# Fitting an antibody to the surface of ChaB

This site on the cation transport regulator ChaB mixes charged side chains with small nonpolar patches, spread over helices and loops. A binder must cover the nonpolar surface while leaving each nearby charge either a partner or access to water. All structures and binding outcomes here are computed, not measured.

The target sequence: MEATWMPHSEHGEIHDRAELPESVYAFPRQRKEPLTDATHVKNALARFDQVEGVSDADRDLAFANIKKAAAHYGVELHENNWRELGR

The starting antibody Fv: VH: EVQLVQSGAEVKKPGESLKISCKGSGYTFTDYYIGWVRQMPGKGLEWMGDIDIYFDDQTYSEKFKVQVTISADKSISTAYLQWSSLKASDTAMYYCARMPNNPNDDAEGVIDYWGQGTLVTVSS VL: DIVMTQTPLSLSVTPGQPASISCRSSQSLYRSWFPNQLHWYLQKPGQSPQLLIYKVSNRFSGVPDRFSGSGSGTDFTLKISRVEAEDVGVYYCSQSTYIPITFGQGTKVEIK

Backbone model:
Amino acid sequence: MEATWMPHSEHGEIHDRAELPESVYAFPRQRKEPLTDATHVKNALARFDQVEGVSDADRDLAFANIKKAAAHYGVELHENNWRELGR
Amino acid sequence: EVQLVQSGAEVKKPGESLKISCKGSGYTFTDYYIGWVRQMPGKGLEWMGDIDIYFDDQTYSEKFKVQVTISADKSISTAYLQWSSLKASDTAMYYCARMPNNPNDDAEGVIDYWGQGTLVTVSS
Amino acid sequence: DIVMTQTPLSLSVTPGQPASISCRSSQSLYRSWFPNQLHWYLQKPGQSPQLLIYKVSNRFSGVPDRFSGSGSGTDFTLKISRVEAEDVGVYYCSQSTYIPITFGQGTKVEIK
Repeated sequence: MEATWMPHSEHGEIHDRAELPESVYAFPRQRKEPLTDATHVKNALARFDQVEGVSDADRDLAFANIKKAAAHYGVELHENNWRELGR
Repeated sequence: EVQLVQSGAEVKKPGESLKISCKGSGYTFTDYYIGWVRQMPGKGLEWMGDIDIYFDDQTYSEKFKVQVTISADKSISTAYLQWSSLKASDTAMYYCARMPNNPNDDAEGVIDYWGQGTLVTVSS
Repeated sequence: DIVMTQTPLSLSVTPGQPASISCRSSQSLYRSWFPNQLHWYLQKPGQSPQLLIYKVSNRFSGVPDRFSGSGSGTDFTLKISRVEAEDVGVYYCSQSTYIPITFGQGTKVEIK
């Protein structure tokens, strides 16, 4: 699955940036699980199974995004696919 | 000093709506998650869900996802827990909870500061 | 969901004596990117919970050094080297390695 995620710096105050690009998120269409730093990557991994309204294809894309962001921020990730996160 | 100040106790009837609040001060509100924890009378603690304030990104416990809505208003440093239709079984103490979102520490999902609690009583 | 089991559920301690509380998880809390997210909270009578220990063994700011935590994987322990009157309340362990975040059932500590 080709990742859609791109590195982003944090923005200013939220009210000044009401809508961020979809490329910020693990689930870009749903705008769920932002991947802006190592902590958010770890949180996205921990919260992965709780994202609702997503297909297996959406999960494949999200995991590809998380892997790309993990590599960028130096988060160690051994799982090859999202079905392994539950183990 | 970090403070989470919750709205006051509520006495409601089944079927009524309710929105309780949690105002954070003494820190940068958008740098943290705000979570909600339920404590039923005489019982332990249950995590209900939380919100990443900066991104307006909620996560819910499966048990609570249909029953409540978590939201925030960043302009007034306030998070909310909301029911559209209360049940008697919703009678409980509700705590808001600050959860660190710090990339320098691997301690995620811990609650470092708690609100004083909002007692919600739902009875006919 | 990860079940957190505390033992004992109730403890009556003579002032100045040690106390020990066990917390066991239904599966390992270790993940390479998110290791051992096991925390301890104290809820004193009539108060909100307060953080004591985070990530197994780290004392939160202002927590006396008579409180210590240890363990890994599935077995974790909170120790109070000398129980004082101010230590009464209900102690909860909590895990955040997996979502949903879950708590143990609590251990009530009293002075006898």

Numbering is sequential along each chain. Antibody residues carry a VH or VL prefix, and unprefixed residues belong to ChaB. Each candidate is built on and compared with the current lead, initially the starting design.

## The central helix and its neighbours

Does binding survive VH Q58Y/VL F34P intact? No, it is predicted to weaken, and the lead stays. VH Gln58 hydrogen-bonds through its backbone to Lys32, while VL Phe34 rests against Lys42 and Ala46. Proline could remove that packing and distort the loop, but the candidate cannot be placed reliably, and neither mutation can be blamed alone.

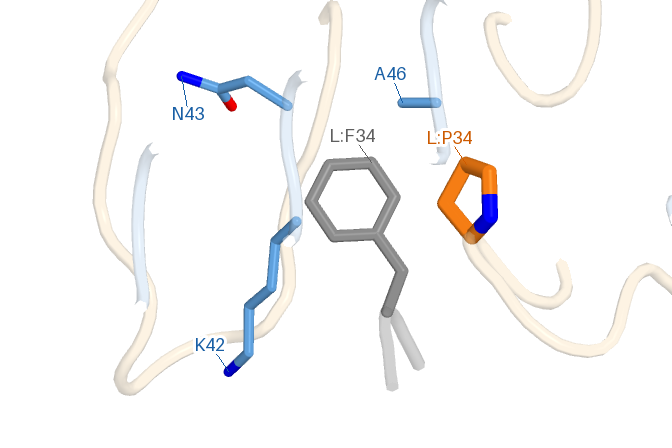
VL F34P beside Lys42, Asn43 and Ala46, with the old side chain gray, the new one orange and target residues blue. Throughout, dashed lines are the polar contacts of just the one model drawn; a bond that most other predictions lack is treated as absent in the text.

So if I introduce VL I99L, does binding go down? No, predicted binding holds about steady. VL Ile99 contacts Ala46, Arg47 and Gln50, with a backbone hydrogen bond to Gln50. Leucine keeps only the packing on Arg47 and Gln50, which appears sufficient, even as VH Pro103 leaves Asp37. The lead keeps isoleucine.

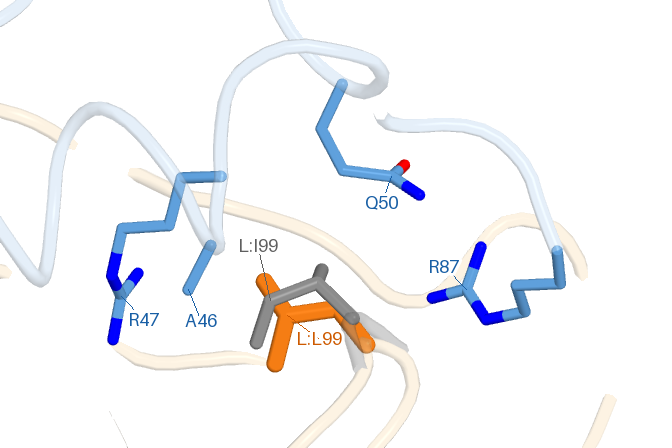
VL I99L beside Ala46, Arg47 and Gln50.

What's the verdict on VH E108Q/VL R31M? Neutral: modelled binding hardly changes, and the pair is not adopted. VH Glu108 lies against Thr39, whereas glutamine meets Asn43. Methionine gives up the hydrogen bond from VL Arg31 to the Leu85 backbone, and VH Pro103 again leaves Asp37. These contacts seem dispensable, although opposing effects could cancel.

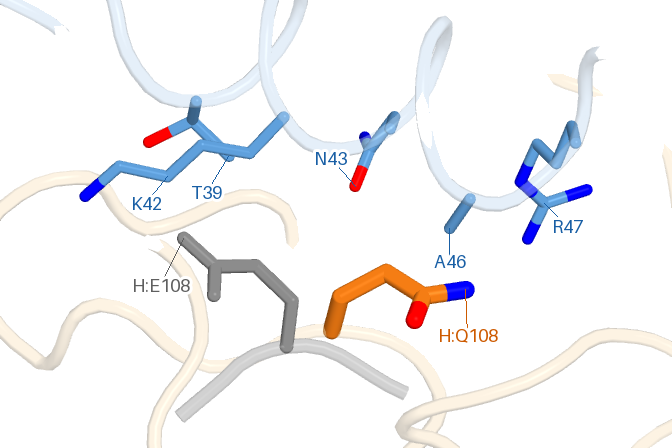
VH E108Q near Thr39, Lys42 and Asn43.

Tighter or looser binding after VL T97E? Neither, really, in the prediction, so threonine stays. Both side chains only graze Ala46, which may explain why the added charge matters so little. A new hydrogen bond from VL Trp33 to Glu79 brings no evident benefit.

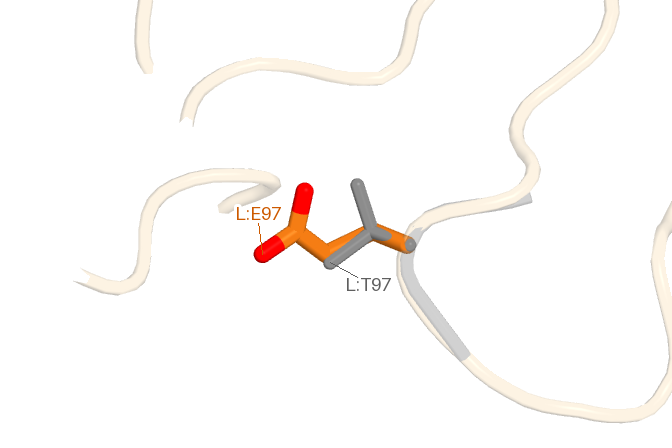
VL T97E, with no target residue close enough to draw.

## The VH loops and CDR-L3

Does VH F55L improve complementarity with the target? No, predicted binding becomes far worse, and the mutation is dropped. VH Phe55, in CDR-H2, nestles among Leu20, Pro34, Thr36 and His40. Leucine is also nonpolar, but probably cannot fill this space as a broad, flat ring does. The candidate yields no dependable structure to confirm this.

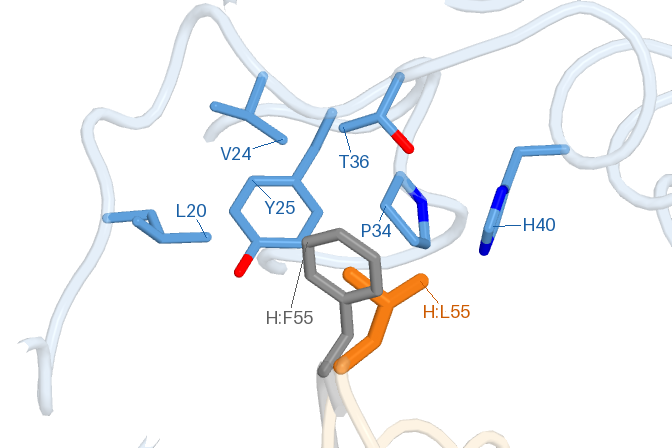
VH F55L laid onto the earlier design's pose, near Leu20, Pro34, Thr36 and His40.

After VL Y98F, how well does this antibody bind? About as well as before, by prediction, and the lead is unchanged. VL Tyr98 merely brushes Leu85 and Arg87, and phenylalanine makes no lasting contact. The hydroxyl seems to contribute little at this edge.

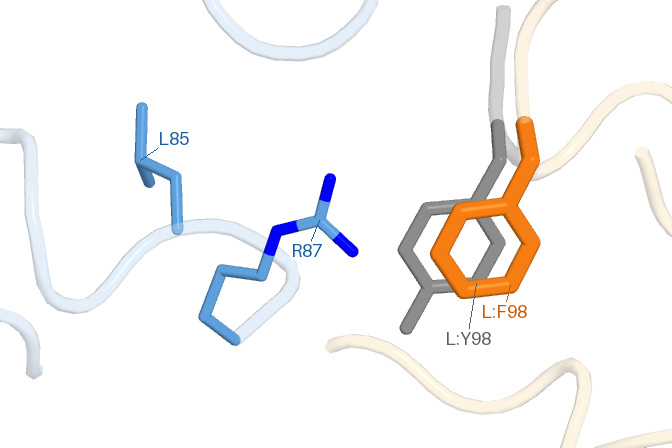
VL Y98F near Leu85 and Arg87.

Does binding come through VH T30W/T59E intact? No, it is expected to weaken, so both threonines stay. VH Thr30 has no stable partner on ChaB, but VH Thr59 hydrogen-bonds to Arg47 and packs against it and Gln50. Glutamate might seem a natural match for arginine, yet it may be too long here. The bulky tryptophan could also be responsible, and the candidate's binding geometry is uncertain.

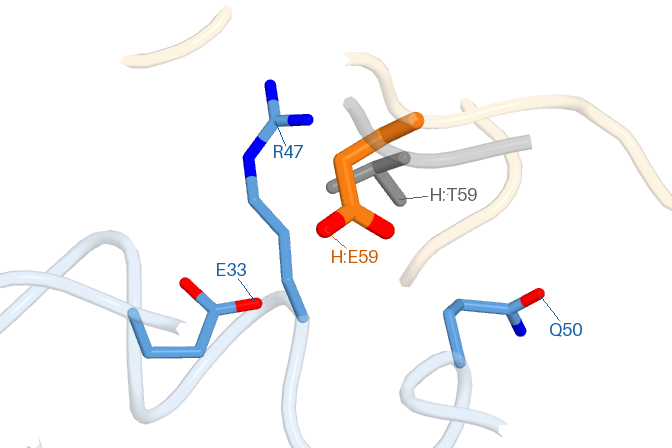
VH T59E near Glu33, Arg47 and Gln50.

If I introduce VL P100Y, does binding go down? Yes, the prediction drops sharply, and proline is retained. VL Pro100 scarcely reaches Gln50, so its contacts do not explain the loss. Proline may hold CDR-L3 in shape, or tyrosine may be too large, but no reliable model of the complex settles this.

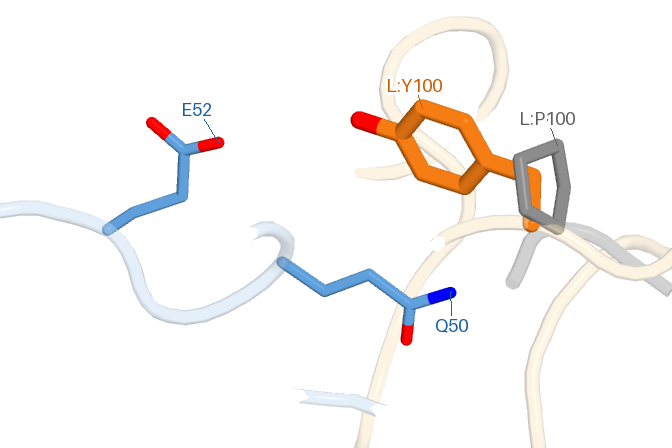
VL P100Y near Gln50 and Glu52.

What's the verdict on VH Y54F? Favourable: predicted binding improves, and this candidate becomes the current lead. VH Tyr54 only skims Glu10 and Ile14, whereas phenylalanine settles against Ile14, His15, Asp16 and Arg17. Burying a hydroxyl without a partner is costly, so removing it plausibly lets the ring lie closer to ChaB.

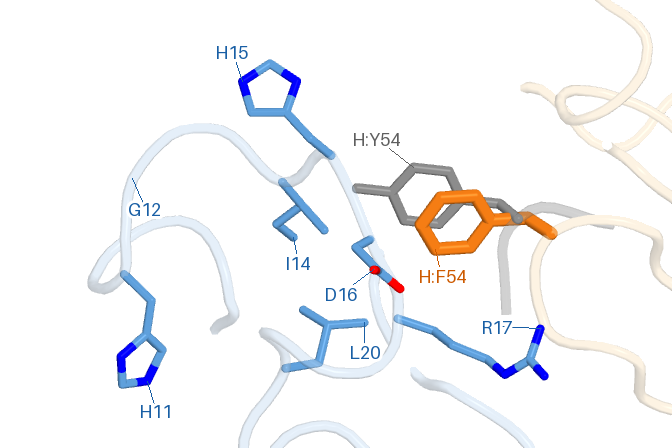
VH Y54F beside Ile14, His15, Asp16 and Arg17.

## The helical face from Lys42 to Gln50

Tighter or looser after VL R31M/W33L? Looser, as modelled, and the pair is set aside. In the current lead, VL Trp33 spans Lys42, Leu45, Leu77, Glu79 and Leu85, while leucine reaches only Leu45. Methionine loses the marginal contacts of VL Arg31, and VH packing on Arg17, His40 and Asp37 also slips. Losing the large indole ring is a plausible cause, since VL R31M was tolerated in another pair, but VL W33L is not tested alone.

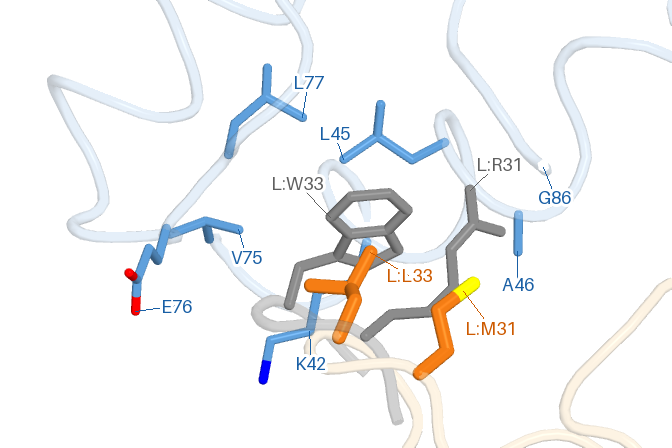
VL R31M/W33L near Lys42, Leu45, Leu77 and Gly86.

Does VL I99K improve the fit to ChaB? No, computed binding worsens, so isoleucine stays. Lysine preserves the packing on Arg47 and Gln50 and makes a backbone hydrogen bond to Gln50, but puts a positive charge beside Arg47. Salt bridges form elsewhere, while VH Phe54 loses Asp16 and Arg17. Because neutral leucine was tolerated here, charge repulsion is a reasonable explanation.

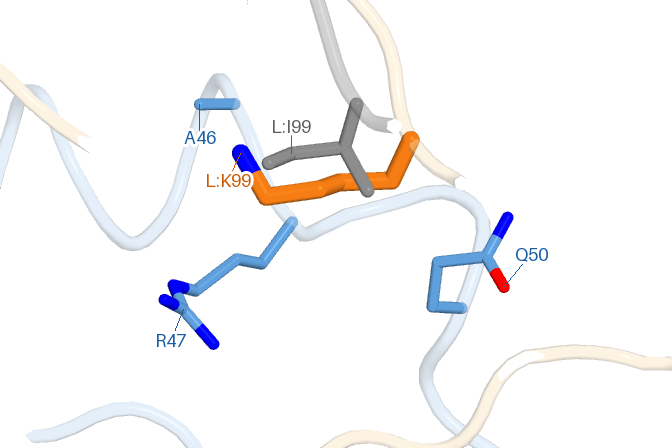
VL I99K beside Ala46, Arg47 and Gln50.

After VH Y33I/VL F34M, how well does the antibody bind? Far better than before, by prediction, and both mutations enter the current lead. VH Tyr33 leans on Asn43 and Arg47, which isoleucine hardly reaches, while VL Met34 keeps phenylalanine's contacts with Lys42 and Ala46. Elsewhere, the VH Gln58 backbone bonds to Lys32 and VH Pro103 meets Thr39, although VH Asn101 loses packing on His40 and VH Glu108 its hydrogen bond to Thr39. Replacing rigid rings may let the helix seat more comfortably, but the contacts do not clearly explain so large a gain, and the credit belongs to the pair.

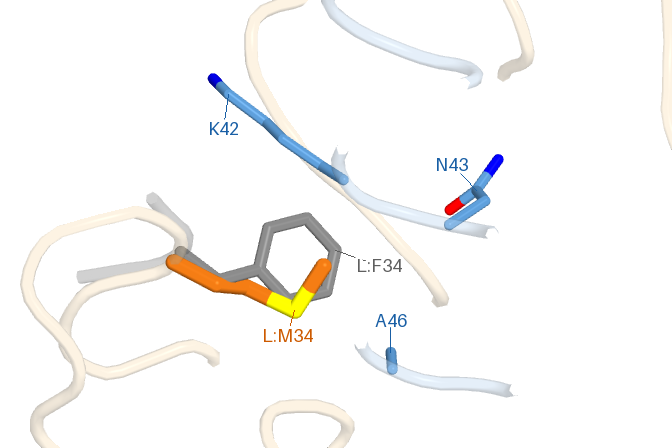
VL F34M beside Lys42, Asn43 and Ala46.

## Along CDR-H2

Does binding survive VH D57E intact? Yes, and it is predicted to improve, making this candidate the current lead. VH Asp57 forms a salt bridge with Lys32 and touches Pro34. Glutamate gives up both and lies against Glu33, keeping the hydrogen bond to that residue's backbone despite their like charges. VH Phe55 gains Arg17, while VH Gln58 loses Lys32 and VL Ile99 loses Ala46. The longer side chain may maintain the backbone bond while letting the loop settle differently.

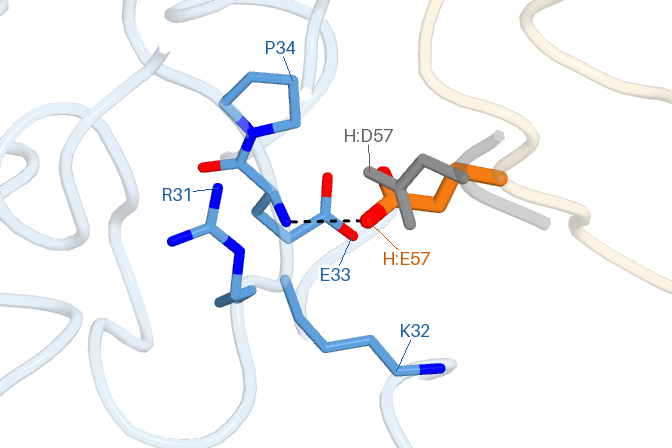
VH D57E beside Lys32, Glu33 and Pro34.

So if I introduce VH D50Q, does binding go down? Yes, modelled binding falls steeply, and aspartate stays. VH Asp50 forms a salt bridge with Arg47. Glutamine can hydrogen-bond but is longer and uncharged, so it probably leaves that arginine poorly compensated. Where this candidate would sit remains uncertain.

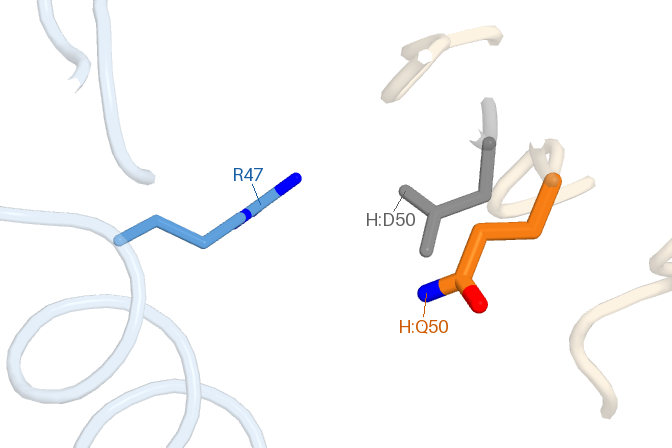
VH D50Q beside Arg47.

What's the verdict on VH F55G? Unfavourable, with far weaker predicted binding, so the lead stands. VH Phe55 now contacts Arg17, Leu20, Tyr25, Pro34 and His40, whereas glycine offers only a backbone hydrogen bond to Arg17. VH Phe54 picks up Leu20 but loses Asp16, and the salt bridge from VH Asp56 to Arg17 disappears. As with leucine, the missing ring seems hard to replace.

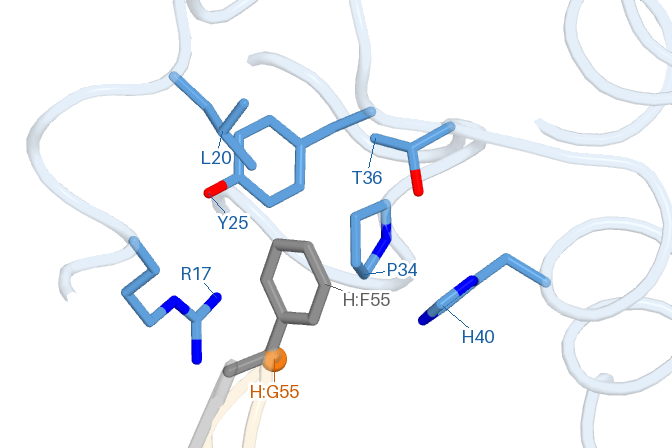
VH F55G near Arg17, Leu20, Tyr25, Pro34 and His40.

## The whole interface

The best design carries VH Y33I/Y54F/D57E and VL F34M, and is predicted to bind far better than the start, with a confidently modelled interface.

Its sequence: VH: EVQLVQSGAEVKKPGESLKISCKGSGYTFTDYIIGWVRQMPGKGLEWMGDIDIFFDEQTYSEKFKVQVTISADKSISTAYLQWSSLKASDTAMYYCARMPNNPNDDAEGVIDYWGQGTLVTVSS VL: DIVMTQTPLSLSVTPGQPASISCRSSQSLYRSWMPNQLHWYLQKPGQSPQLLIYKVSNRFSGVPDRFSGSGSGTDFTLKISRVEAEDVGVYYCSQSTYIPITFGQGTKVEIK

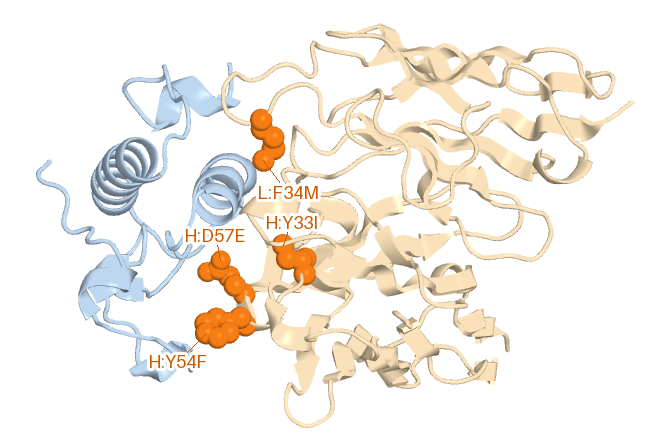
The final complex, with ChaB pale blue, the antibody pale orange and side chains that differ from the start as orange spheres.

Against ChaB, the predictions favour aromatic packing from CDR-H2, with VH Phe54 along His15 to Arg17 and VH Phe55 among Leu20, Pro34 and His40. They also favour aspartate at VH 50 facing Arg47, and glutamate at VH 57 reaching the Glu33 backbone. VL 99 suits a neutral, branched side chain, and VL 100 is best left as proline. Evidence from paired mutations supports keeping VL Trp33 and VH Thr59, and combining VH Ile33 with VL Met34.

The changes to avoid, by these predictions, are shrinking VH Phe55, neutralising the acidic partner of Arg47, and placing a positive charge beside that arginine.